Designing a helical minibinder against ribosome-binding factor A

The target was ribosome-binding factor A from Betaproteobacteria, a protein that helps the small ribosomal subunit mature. The site combined a patch of beta strands and nearby acidic residues with a C-terminal helix carrying exposed hydrophobic side chains.

Target sequence: MAKSTLRAGRLRDYLLREISELVRSKVRDPRVGQITITDVEVSPDGSFARVYFTRLGDDQNKEVLEKILNNAQGFVRSCVAKNLNMRVMPNIAFKYDDSMEHGDRISRLLAAANLKT

Starting 93-residue minibinder: DEEESEDESEDVAERFGKKVYRQARRQFRELREQYGKGRISRTKAKEAAEAKLVLLKKLRKRAKNRNDKEQEENVAKLIEEVQKFYEEVVLFR

In silico complex, binder last:
């Protein structure tokens, strides 16, 4: 049981590095643009990973961007799995990281509050 | 050098998390101030505090996973502040 947790942590770090490099170097779809991997969450048994990403300066069409990346997940798995010949490659899903958008909702609330005299 | 490129990927994710933390801290301070002035309803303050707690707990987990003890402590302190505010908003009225 403890070994699977340690493997999940090591797998998390590996996936963060490899997927970050992959999206920087091989994703050339103009609809995607430049994205940043902000975190990876790996299930305790290592069978699934959620890959969080963001794109600064253009938060419109985030659902489309998610679909494009998830439609490409087989390609991503294949590219990353080449370096994991001796390891199990998890199923992955891309999820837009809305951490900065929490800020947008609060900003609108605060802006409305400032208009009240 | 080549070592910088590996550190660069981890540094980007770390910087993103710290940027999110600083924004959350700044916005919480303003939220508390505007609520105290009566410019934000109880319901909206409650919802905003709940959303900040969800976000901050995620940031704390990320900092813990990166062994960034300073950031983990900073986020934990902010969680305590937001939790106290949430309890005040929910419990009084």
């Amino acid at each position: 049981m403890a070994k699977s947790t340690l493997r999940a942590g090591r797998l998390r770090d590996y996936l963060l590095r490899e997927i970050s490099e992959l999206v920087r170097s091989k994703v050339r779809d103009p609809r995607v643009g430049q994205i940043t991997i902000t975190d990876v969450e790996v299930s305790p048994d290592g069978s699934f990973a959620r890959v969080y990403f963001t794109r600064l300066g253009d938060d419109q069409n985030k659902e489309v961007l998610e679909k494009i990346l998830n439609n490409a997940q087989g390609f991503v798995r294949s590219c990353v799995a080449k370096n994991l010949n001796m390891r199990v490659m998890p199923n992955i899903a891309f999820k837009y990281d809305d951490s900065m958008e929490h800020g947008d909702r609060i900003s609108r609330l605060l802006a409305a509050a400032n208009l009240k005299t | 050098d080549e070592e910088e490129s590996e550190d660069e990927s981890e540094d980007v994710a770390e910087r993103f998390g710290k940027k999110v933390y600083r924004q959350a801290r700044r916005q919480f301070r303003e939220l508390r101030e505007q609520y105290g002035k009566g410019r934000i309803s109880r319901t909206k303050a409650k919802e905003a505090a709940e959303a900040k707690l969800v976000l901050l707990k995620k940031l704390r987990k990320r900092a813990k996973n990166r062994n960034d003890k300073e950031q983990e402590e900073n986020v934990a302190k902010l969680i305590e502040e937001v939790q106290k505010f949430y309890e005040e908003v929910v419990l009084f009225r």

All structures and changes in binding described here were computed, not measured. Each mutant was made from, and compared with, the best design so far, called the reference. Residues belong to the binder unless marked as the target's.

The first mutant combined p.Glu10Arg, p.Lys19Leu and p.Asn65Asp, replacing residues that only grazed target Arg17, Met100 and Arg12, respectively. After these replacements, predicted affinity was lower. The binder could not be placed reliably, but Arg10 may have been repelled by target Arg17.

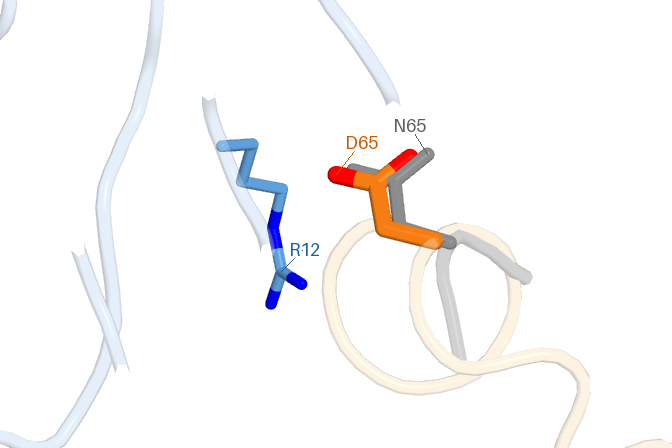
The p.Asn65Asp replacement near target Arg12, laid onto the reference pose, with the old side chain gray, the new one orange and the target blue. Each close-up shows one of several predicted models, with close polar atoms joined by dashes; the text follows the consensus of the predictions, so the two can differ.

Next came p.Phe16Ile, p.Lys44Gln, p.Ala51Val and p.Leu55Arg. Phe16, on helix 1, sat among target Thr38, Thr54, Asp97, Ser99 and Met100. On helix 2, Lys44 met target Leu109, Ala51 brushed target His102, and Leu55 rested against target Ser99 and His102. The set left a far weaker predicted binder, with no dependable model of the complex. Lost hydrophobic packing at positions 16 and 55 was a likely cause.

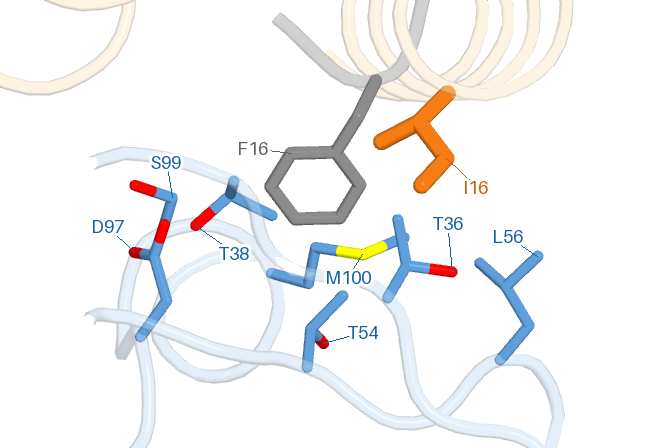
The p.Phe16Ile replacement among target Thr38, Thr54, Asp97 and Met100.

Another mutant joined p.Phe16Asp, in that same pocket, to p.Gln34Arg and p.Arg39Ala. Gln34 and the loop residue Arg39 had touched target Ala113, and Gln34 had hydrogen-bonded to target Asn114. With these in place, the design was expected to bind far worse. Its position was uncertain, but exchanging an aromatic ring for a negative charge beside target Asp97 was probably costly.

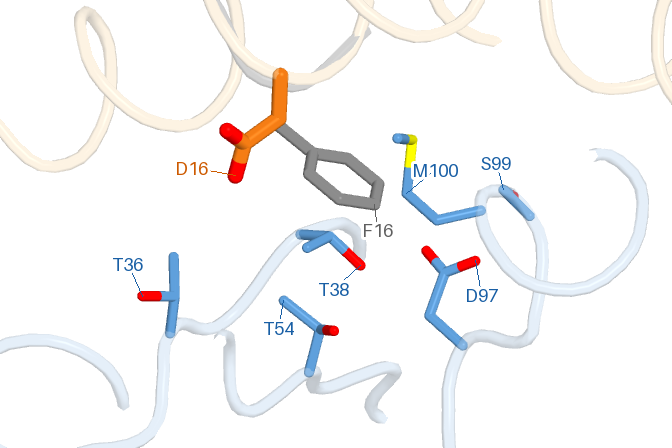
The p.Phe16Asp replacement, laid onto the reference pose, near target Thr38, Asp97 and Met100.

The replacements p.Val20Phe, p.Glu30Leu, p.Leu31Val and p.Leu55Gln all faced the target's C-terminal helix. Val20 had contacted target Ser99 and Met100, Glu30 target Leu110 and Asn114, and Leu55 target Ser99 and His102, while Leu31 skimmed target Leu109 and Leu110. This mutant's computed affinity decreased sharply, and no trustworthy arrangement emerged. Phe20 may have crowded a snug spot, while Gln55 made a hydrophobic contact polar.

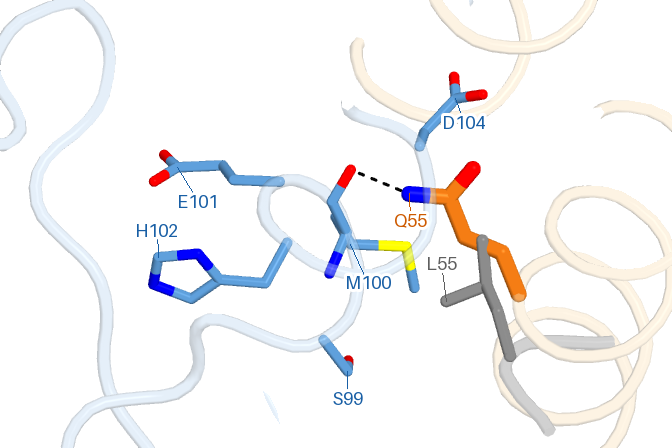
The p.Leu55Gln replacement beside target Ser99 and His102.

Then came p.Ser9Trp, p.Lys19Val, p.Arg39Leu and p.Lys58Tyr. Arg39 had leaned on target Ala113, and the other contacts were faint: Ser9 with target Ser20 and Arg24, Lys19 with target Met100, and Lys58 with target Asp98. When these entered the reference, predicted binding was greatly weakened. The complex was unresolved, and the modest original contacts did not explain the loss.

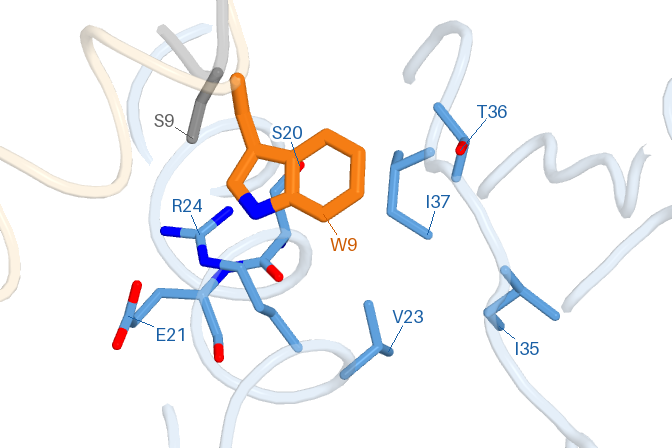
The p.Ser9Trp replacement, laid onto the reference pose, near target Ser20 and Arg24.

The next mutant carried p.Phe16Leu, p.Glu30Asp, p.Arg62Trp and p.Asn65Arg. Phe16 had filled its pocket, Glu30 had reached target Leu110 and Asn114, Arg62 had formed salt bridges with target Asp39 and Asp97, and Asn65 had grazed target Arg12. The changes left a much weaker binder in the prediction, with no reliable placement. Losing both the ring and the charge pairing plausibly undermined the grip around the target's strands.

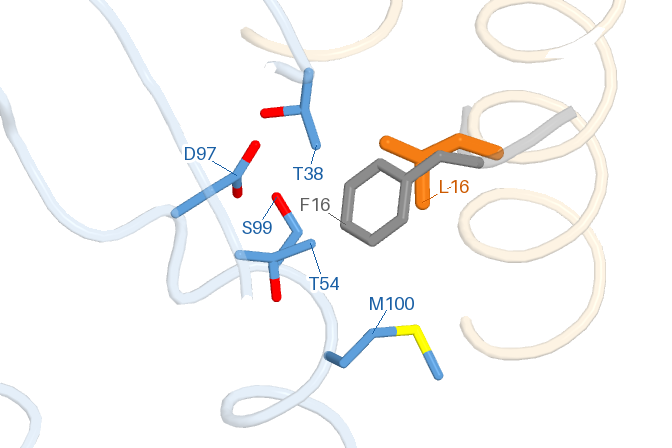
The p.Phe16Leu replacement, laid onto the reference pose, among target Thr38, Thr54 and Met100.

Another combination was p.Ser9Ala, p.Gln23Lys, p.Ala51Glu and p.Arg66Gln. Ser9 had lain near target Ser20 and Arg24, Gln23 against target Met100, Ala51 near target His102, and Arg66 close to target Arg12. With these in place, the design was expected to bind better, and it became the reference.

Lys23 hydrogen-bonded to the backbone of target Met100. Glu51 gained a salt bridge with target Arg105 and a backbone hydrogen bond with target His102, while Gln66 removed a positive charge from beside target Arg12. Ala9 made only light contact, but neighboring Glu10 paired with target Arg17. Better charge matching probably helped, though no replacement could be credited alone.

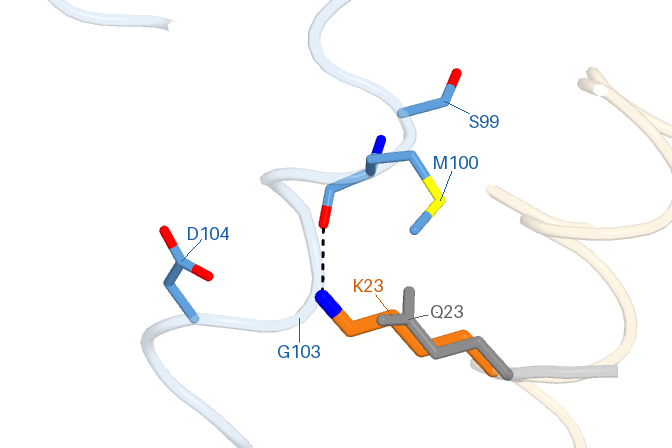
The p.Gln23Lys replacement beside target Met100, Gly103 and Asp104.

This reference then received p.Ala9Tyr, p.Lys23Tyr and p.Ala48Ile. Ala9 had brushed target Leu16, Arg17 and Ser20, Lys23 had bonded to target Met100, and Ala48 had sat against target Ile106. The mutant's predicted affinity decreased steeply. No convincing complex was obtained, but the bulkier side chains may have prevented a close approach.

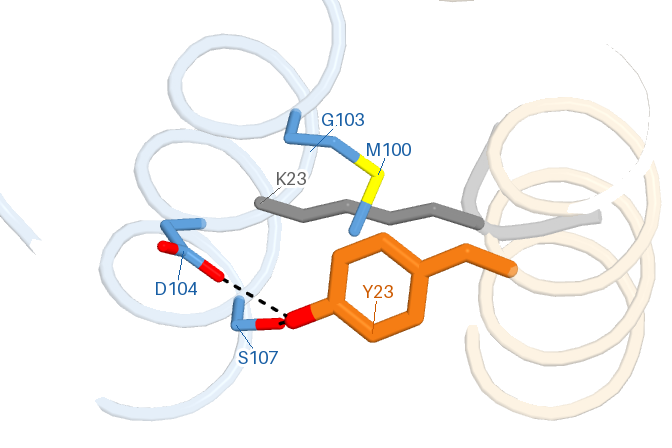
The p.Lys23Tyr replacement near target Met100, Asp104 and Ser107.

The replacements p.Glu6Phe, p.Lys44Arg and p.Ala48Arg altered a light contact with target Arg17 and firmer ones with target Leu109 and Ile106, respectively. When they were introduced, modelled binding was greatly weakened. Phe6 settled against target Arg17, but neither new arginine held a lasting contact, and Gln27 and Gln34 lost packing along the target's C-terminal helix. Position 48 may have lacked room for a long, charged side chain.

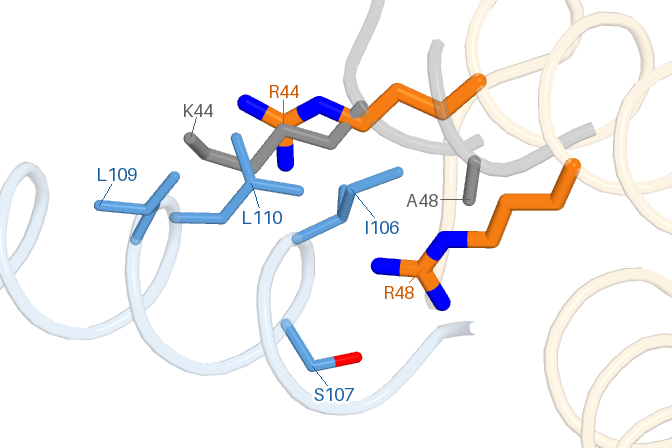
The p.Ala48Arg and p.Lys44Arg replacements near target Ile106 and Leu109.

Next were p.Glu10Gln, p.Arg39Ala, p.Ile40Thr and p.Ala48Ser. Glu10 had paired with target Arg17 while lying near the like charge of target Asp13. Arg39 had touched target Ala113 and Thr117, Ile40 target Leu109 and Ala113, and Ala48 target Ile106. After these replacements, predicted affinity was about the same, and the reference was kept. Contacts faded at every changed position, while Lys23 gained a salt bridge with target Asp104. Either the faded contacts mattered little or the new pairing offset them.

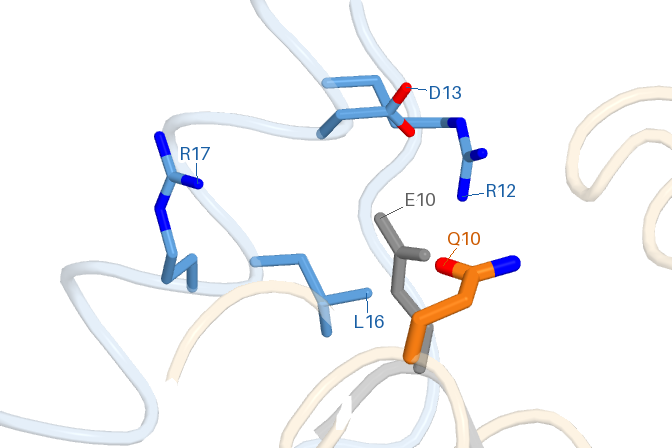
The p.Glu10Gln replacement among target Arg12, Asp13, Leu16 and Arg17.

A further mutant combined p.Lys19Glu, p.Glu51Lys, p.Leu55Ile and p.Arg62His. Lys19 had rested on target Met100 and Leu55 on target Ser99 and His102, while Glu51 paired with target Arg105 and Arg62 with target Asp39 and Asp97. The set left a far weaker predicted binder whose placement was unclear. Charge mismatch was a reasonable suspect, since Lys51 would face an arginine and a mostly neutral His62 would poorly complement the aspartates.

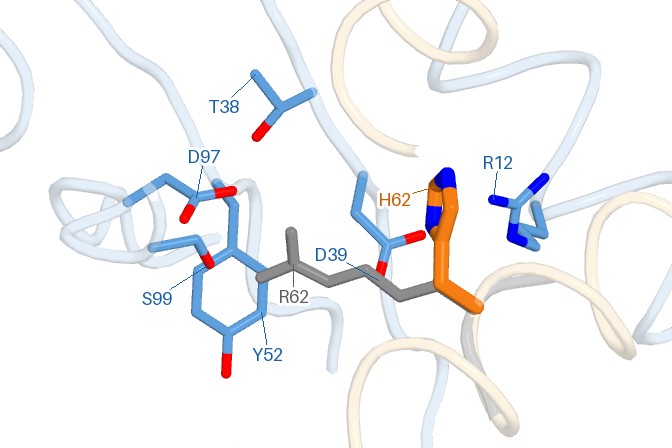
The p.Arg62His replacement, laid onto the reference pose, near target Asp39 and Asp97.

Then p.Glu10Gln returned with p.Gln27Asn and p.Lys52Leu. Glu10 had lain by target Asp13, Leu16 and Arg17. Gln27 had hydrogen-bonded to target Ser107 and the backbone of target Gly103, and both it and Lys52 touched target Ile106. With these in place, the design was expected to bind far better, and it became the reference.

Gln10 hydrogen-bonded to target Arg12. The shorter Asn27 kept its predecessor's bonds and added packing against target Leu110, while Leu52 gave target Ile106 a fully hydrophobic partner. Because Gln10 had already appeared in a mutant with no net gain, a closer, less charged fit around positions 27 and 52 seemed the likelier explanation, though neither was tested alone.

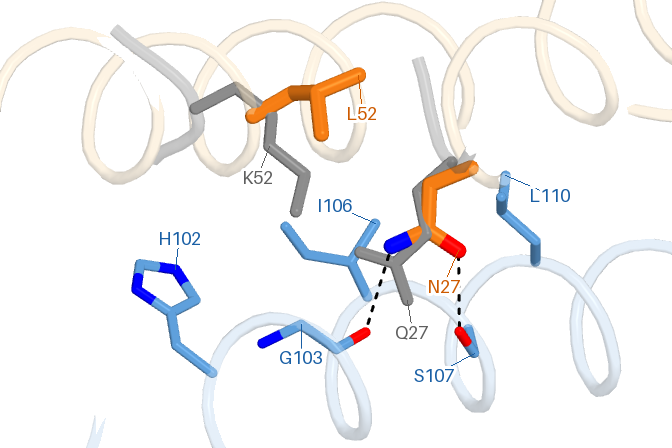
The p.Gln27Asn and p.Lys52Leu replacements near target Gly103, Ile106, Ser107 and Leu110.

Onto this reference went p.Gly38Lys, p.Glu47Val, p.Ala49Ile and, in helix 3, p.Glu73Ala. Of the old residues, only Glu47 had a consistent partner, target Leu109. The mutant's computed affinity was roughly maintained, and the replacements were not kept. Val47 only skimmed target Leu109 and the others stayed off the interface, which probably explained the indifference.

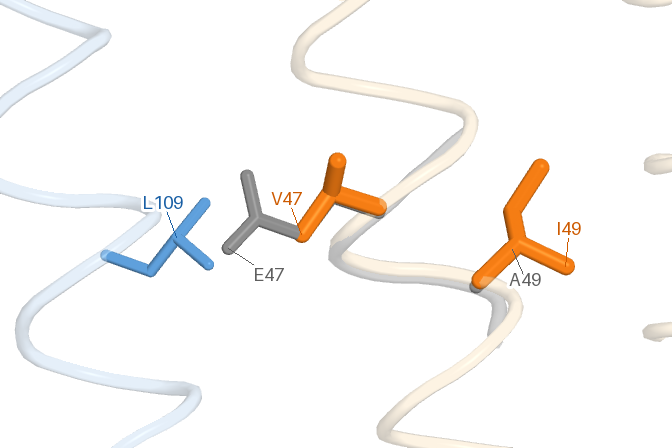
The p.Glu47Val and p.Ala49Ile replacements with target Leu109.

The next set was p.Phe16Leu, p.Asn27Thr and p.Leu31Ile. Phe16 had contacted target Thr38, Thr54, Asp97 and Met100, Asn27 had bonded to target Gly103 and Ser107, and Leu31 had met target Leu110. When these entered the reference, predicted binding was severely weakened. Ile31 kept its partner, but Leu16 shifted to target Thr36 and Leu56, and Thr27 retained only packing with target Ile106. The vacated pocket and missing hydrogen bonds were both plausible causes.

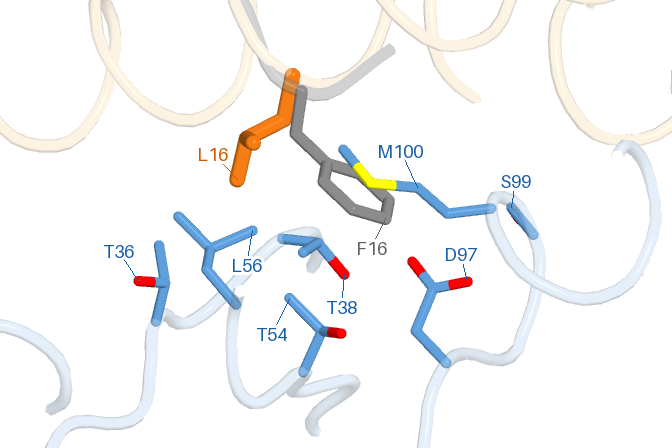
The p.Phe16Leu replacement among target Thr36, Thr38, Thr54 and Leu56.

Another mutant put p.Phe16Leu with p.Asn27Gln, p.Glu47Lys and p.Leu52Phe. Besides the pocket ring and the hydrogen-bonding Asn27, this altered residues touching target Leu109 and Ile106. After these replacements, modelled affinity was far lower. Gln27, Lys47 and Phe52 preserved their positions' contacts, whereas Leu16 reached only target Thr36, and Val20 and Lys23 lost packing. This again suggested that leucine could not stand in for the ring.

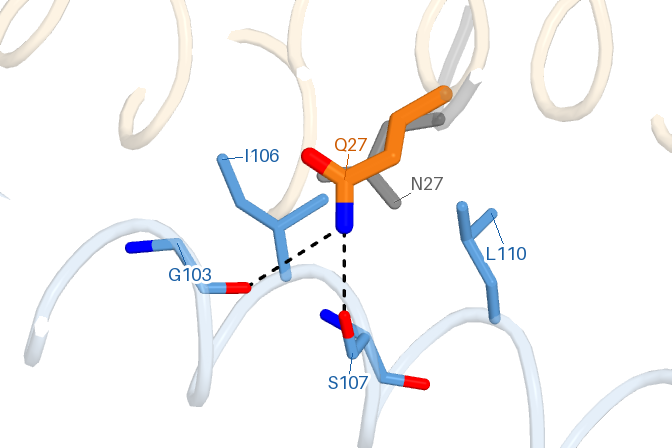
The p.Asn27Gln replacement beside target Gly103, Ile106, Ser107 and Leu110.

Then came p.Val12Ile, p.Ala13Gly and p.Leu55Lys. Val12 had grazed target Thr36, Ala13 had sat on target Thr38, and Leu55 had covered target Ser99 and His102. The changes left a much weaker predicted binder. Ile12 remained peripheral, Gly13 nearly lost its contact, and Lys55 turned toward target Ile106. Losing the leucine's packing probably hurt, and glycine may also have loosened helix 1.

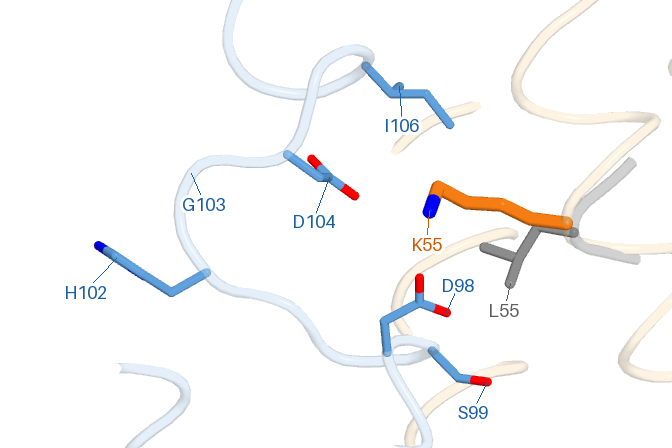
The p.Leu55Lys replacement near target Ser99, His102 and Ile106.

The following mutant carried p.Glu30Leu, p.Arg39Leu, p.Ile40Met and p.Arg62Lys. Glu30 had touched target Leu110, Arg39 had brushed the target's tail, and Ile40 had met target Ala113. Arg62 had engaged target Asp39, Asp97 and Ser99. With these in place, the design was expected to bind about equally well, so the reference stood. Leu30 and Leu39 made slight contact, and Met40 added target Leu110. Lys62 still lay against target Asp39 and paired with target Asp97, suggesting that positive charge preserved much of the arginine's role.

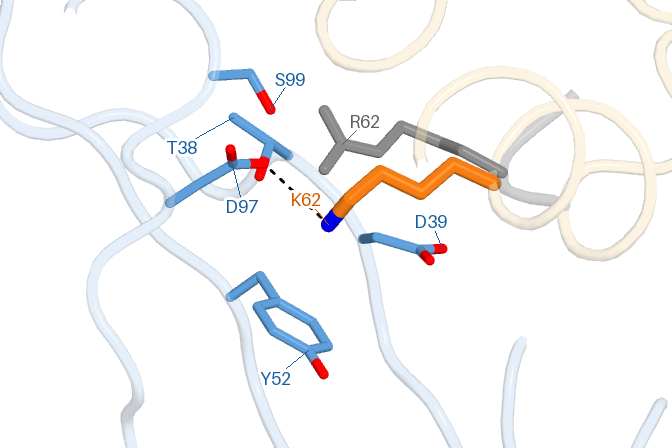
The p.Arg62Lys replacement near target Asp39, Asp97 and Ser99.

The replacements p.Glu47His, p.Leu52Tyr and p.Arg62Gln changed the partners of target Leu109, target Ile106 and those same aspartates, respectively. This mutant's predicted affinity decreased greatly. Tyr52 stayed on target Ile106, but His47 disengaged and Gln62 formed no salt bridges. The missing charge was a likely contributor, although the bulk of tyrosine could also have mattered.

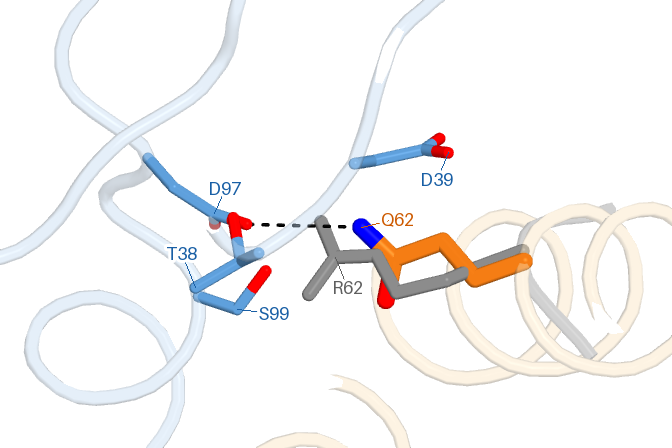
The p.Arg62Gln replacement near target Asp39, Asp97 and Ser99.

Another mutant combined p.Val12Ile, p.Lys23Glu, p.Asn27His and p.Gln34Asn. Val12 had lain near target Thr36, and Lys23 had paired with target Asp104. Asn27 had hydrogen-bonded to target Gly103 and Ser107, and Gln34 to the backbone of target Leu110. When these were introduced, computed binding was greatly weakened. Ile12 changed little, but Glu23 lost the salt bridge, His27 lost the bond to target Ser107, and Asn34 scarcely reached target Leu110. Charge repulsion and broken hydrogen bonds probably acted together.

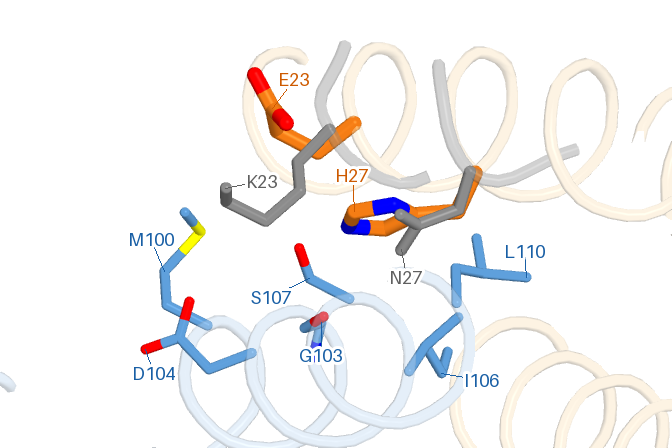
The p.Asn27His and p.Lys23Glu replacements near target Met100, Gly103, Asp104 and Ser107.

The best design overall carried p.Ser9Ala, p.Gln23Lys, p.Ala51Glu and p.Arg66Gln, followed by p.Glu10Gln, p.Gln27Asn and p.Lys52Leu. It was predicted to bind far better than the start, with a confidently modelled interface.

Final sequence: DEEESEDEAQDVAERFGKKVYRKARRNFRELREQYGKGRISRTKAKEAAEELLVLLKKLRKRAKNQNDKEQEENVAKLIEEVQKFYEEVVLFR

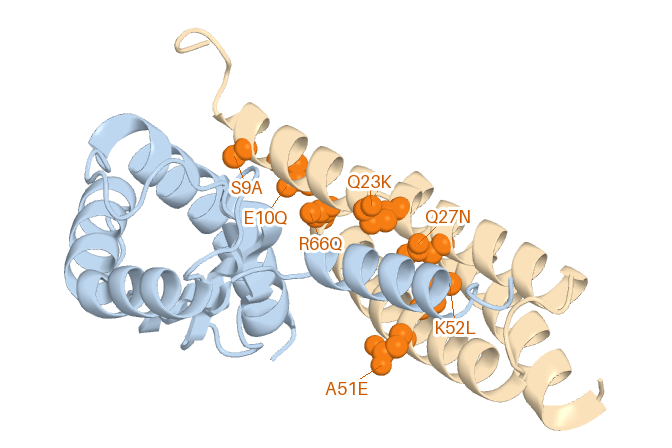
The whole final complex, with the target pale blue, the binder pale orange and the side chains that differ from the start as orange spheres.

Because replacements always came in groups, the preferences at single positions remained inferences. The predictions favored a hydrophobic center: Phe16 in the pocket formed by target Thr38, Thr54, Asp97 and Met100, Val20 alongside it, Leu55 against target Ser99 and His102, and Leu52 on target Ile106. Along the target's C-terminal helix, they favored amides able to hydrogen-bond, with Asn27 meeting target Gly103 and Ser107, and Gln34 reaching the backbone of target Leu110.

Around that center, the predictions favored positive residues at position 62, facing target Asp39 and Asp97, and at position 23, facing target Asp104. They also favored glutamate at 51, near target His102 and Arg105, and neutral polar residues at 10 and 66, near target Arg12. The binder's loop at positions 38 to 40 tolerated change. The moves to avoid, by these predictions, were replacing Phe16 or Leu55, putting bulky residues at 9 or 48, and removing or reversing the charges that complemented the target.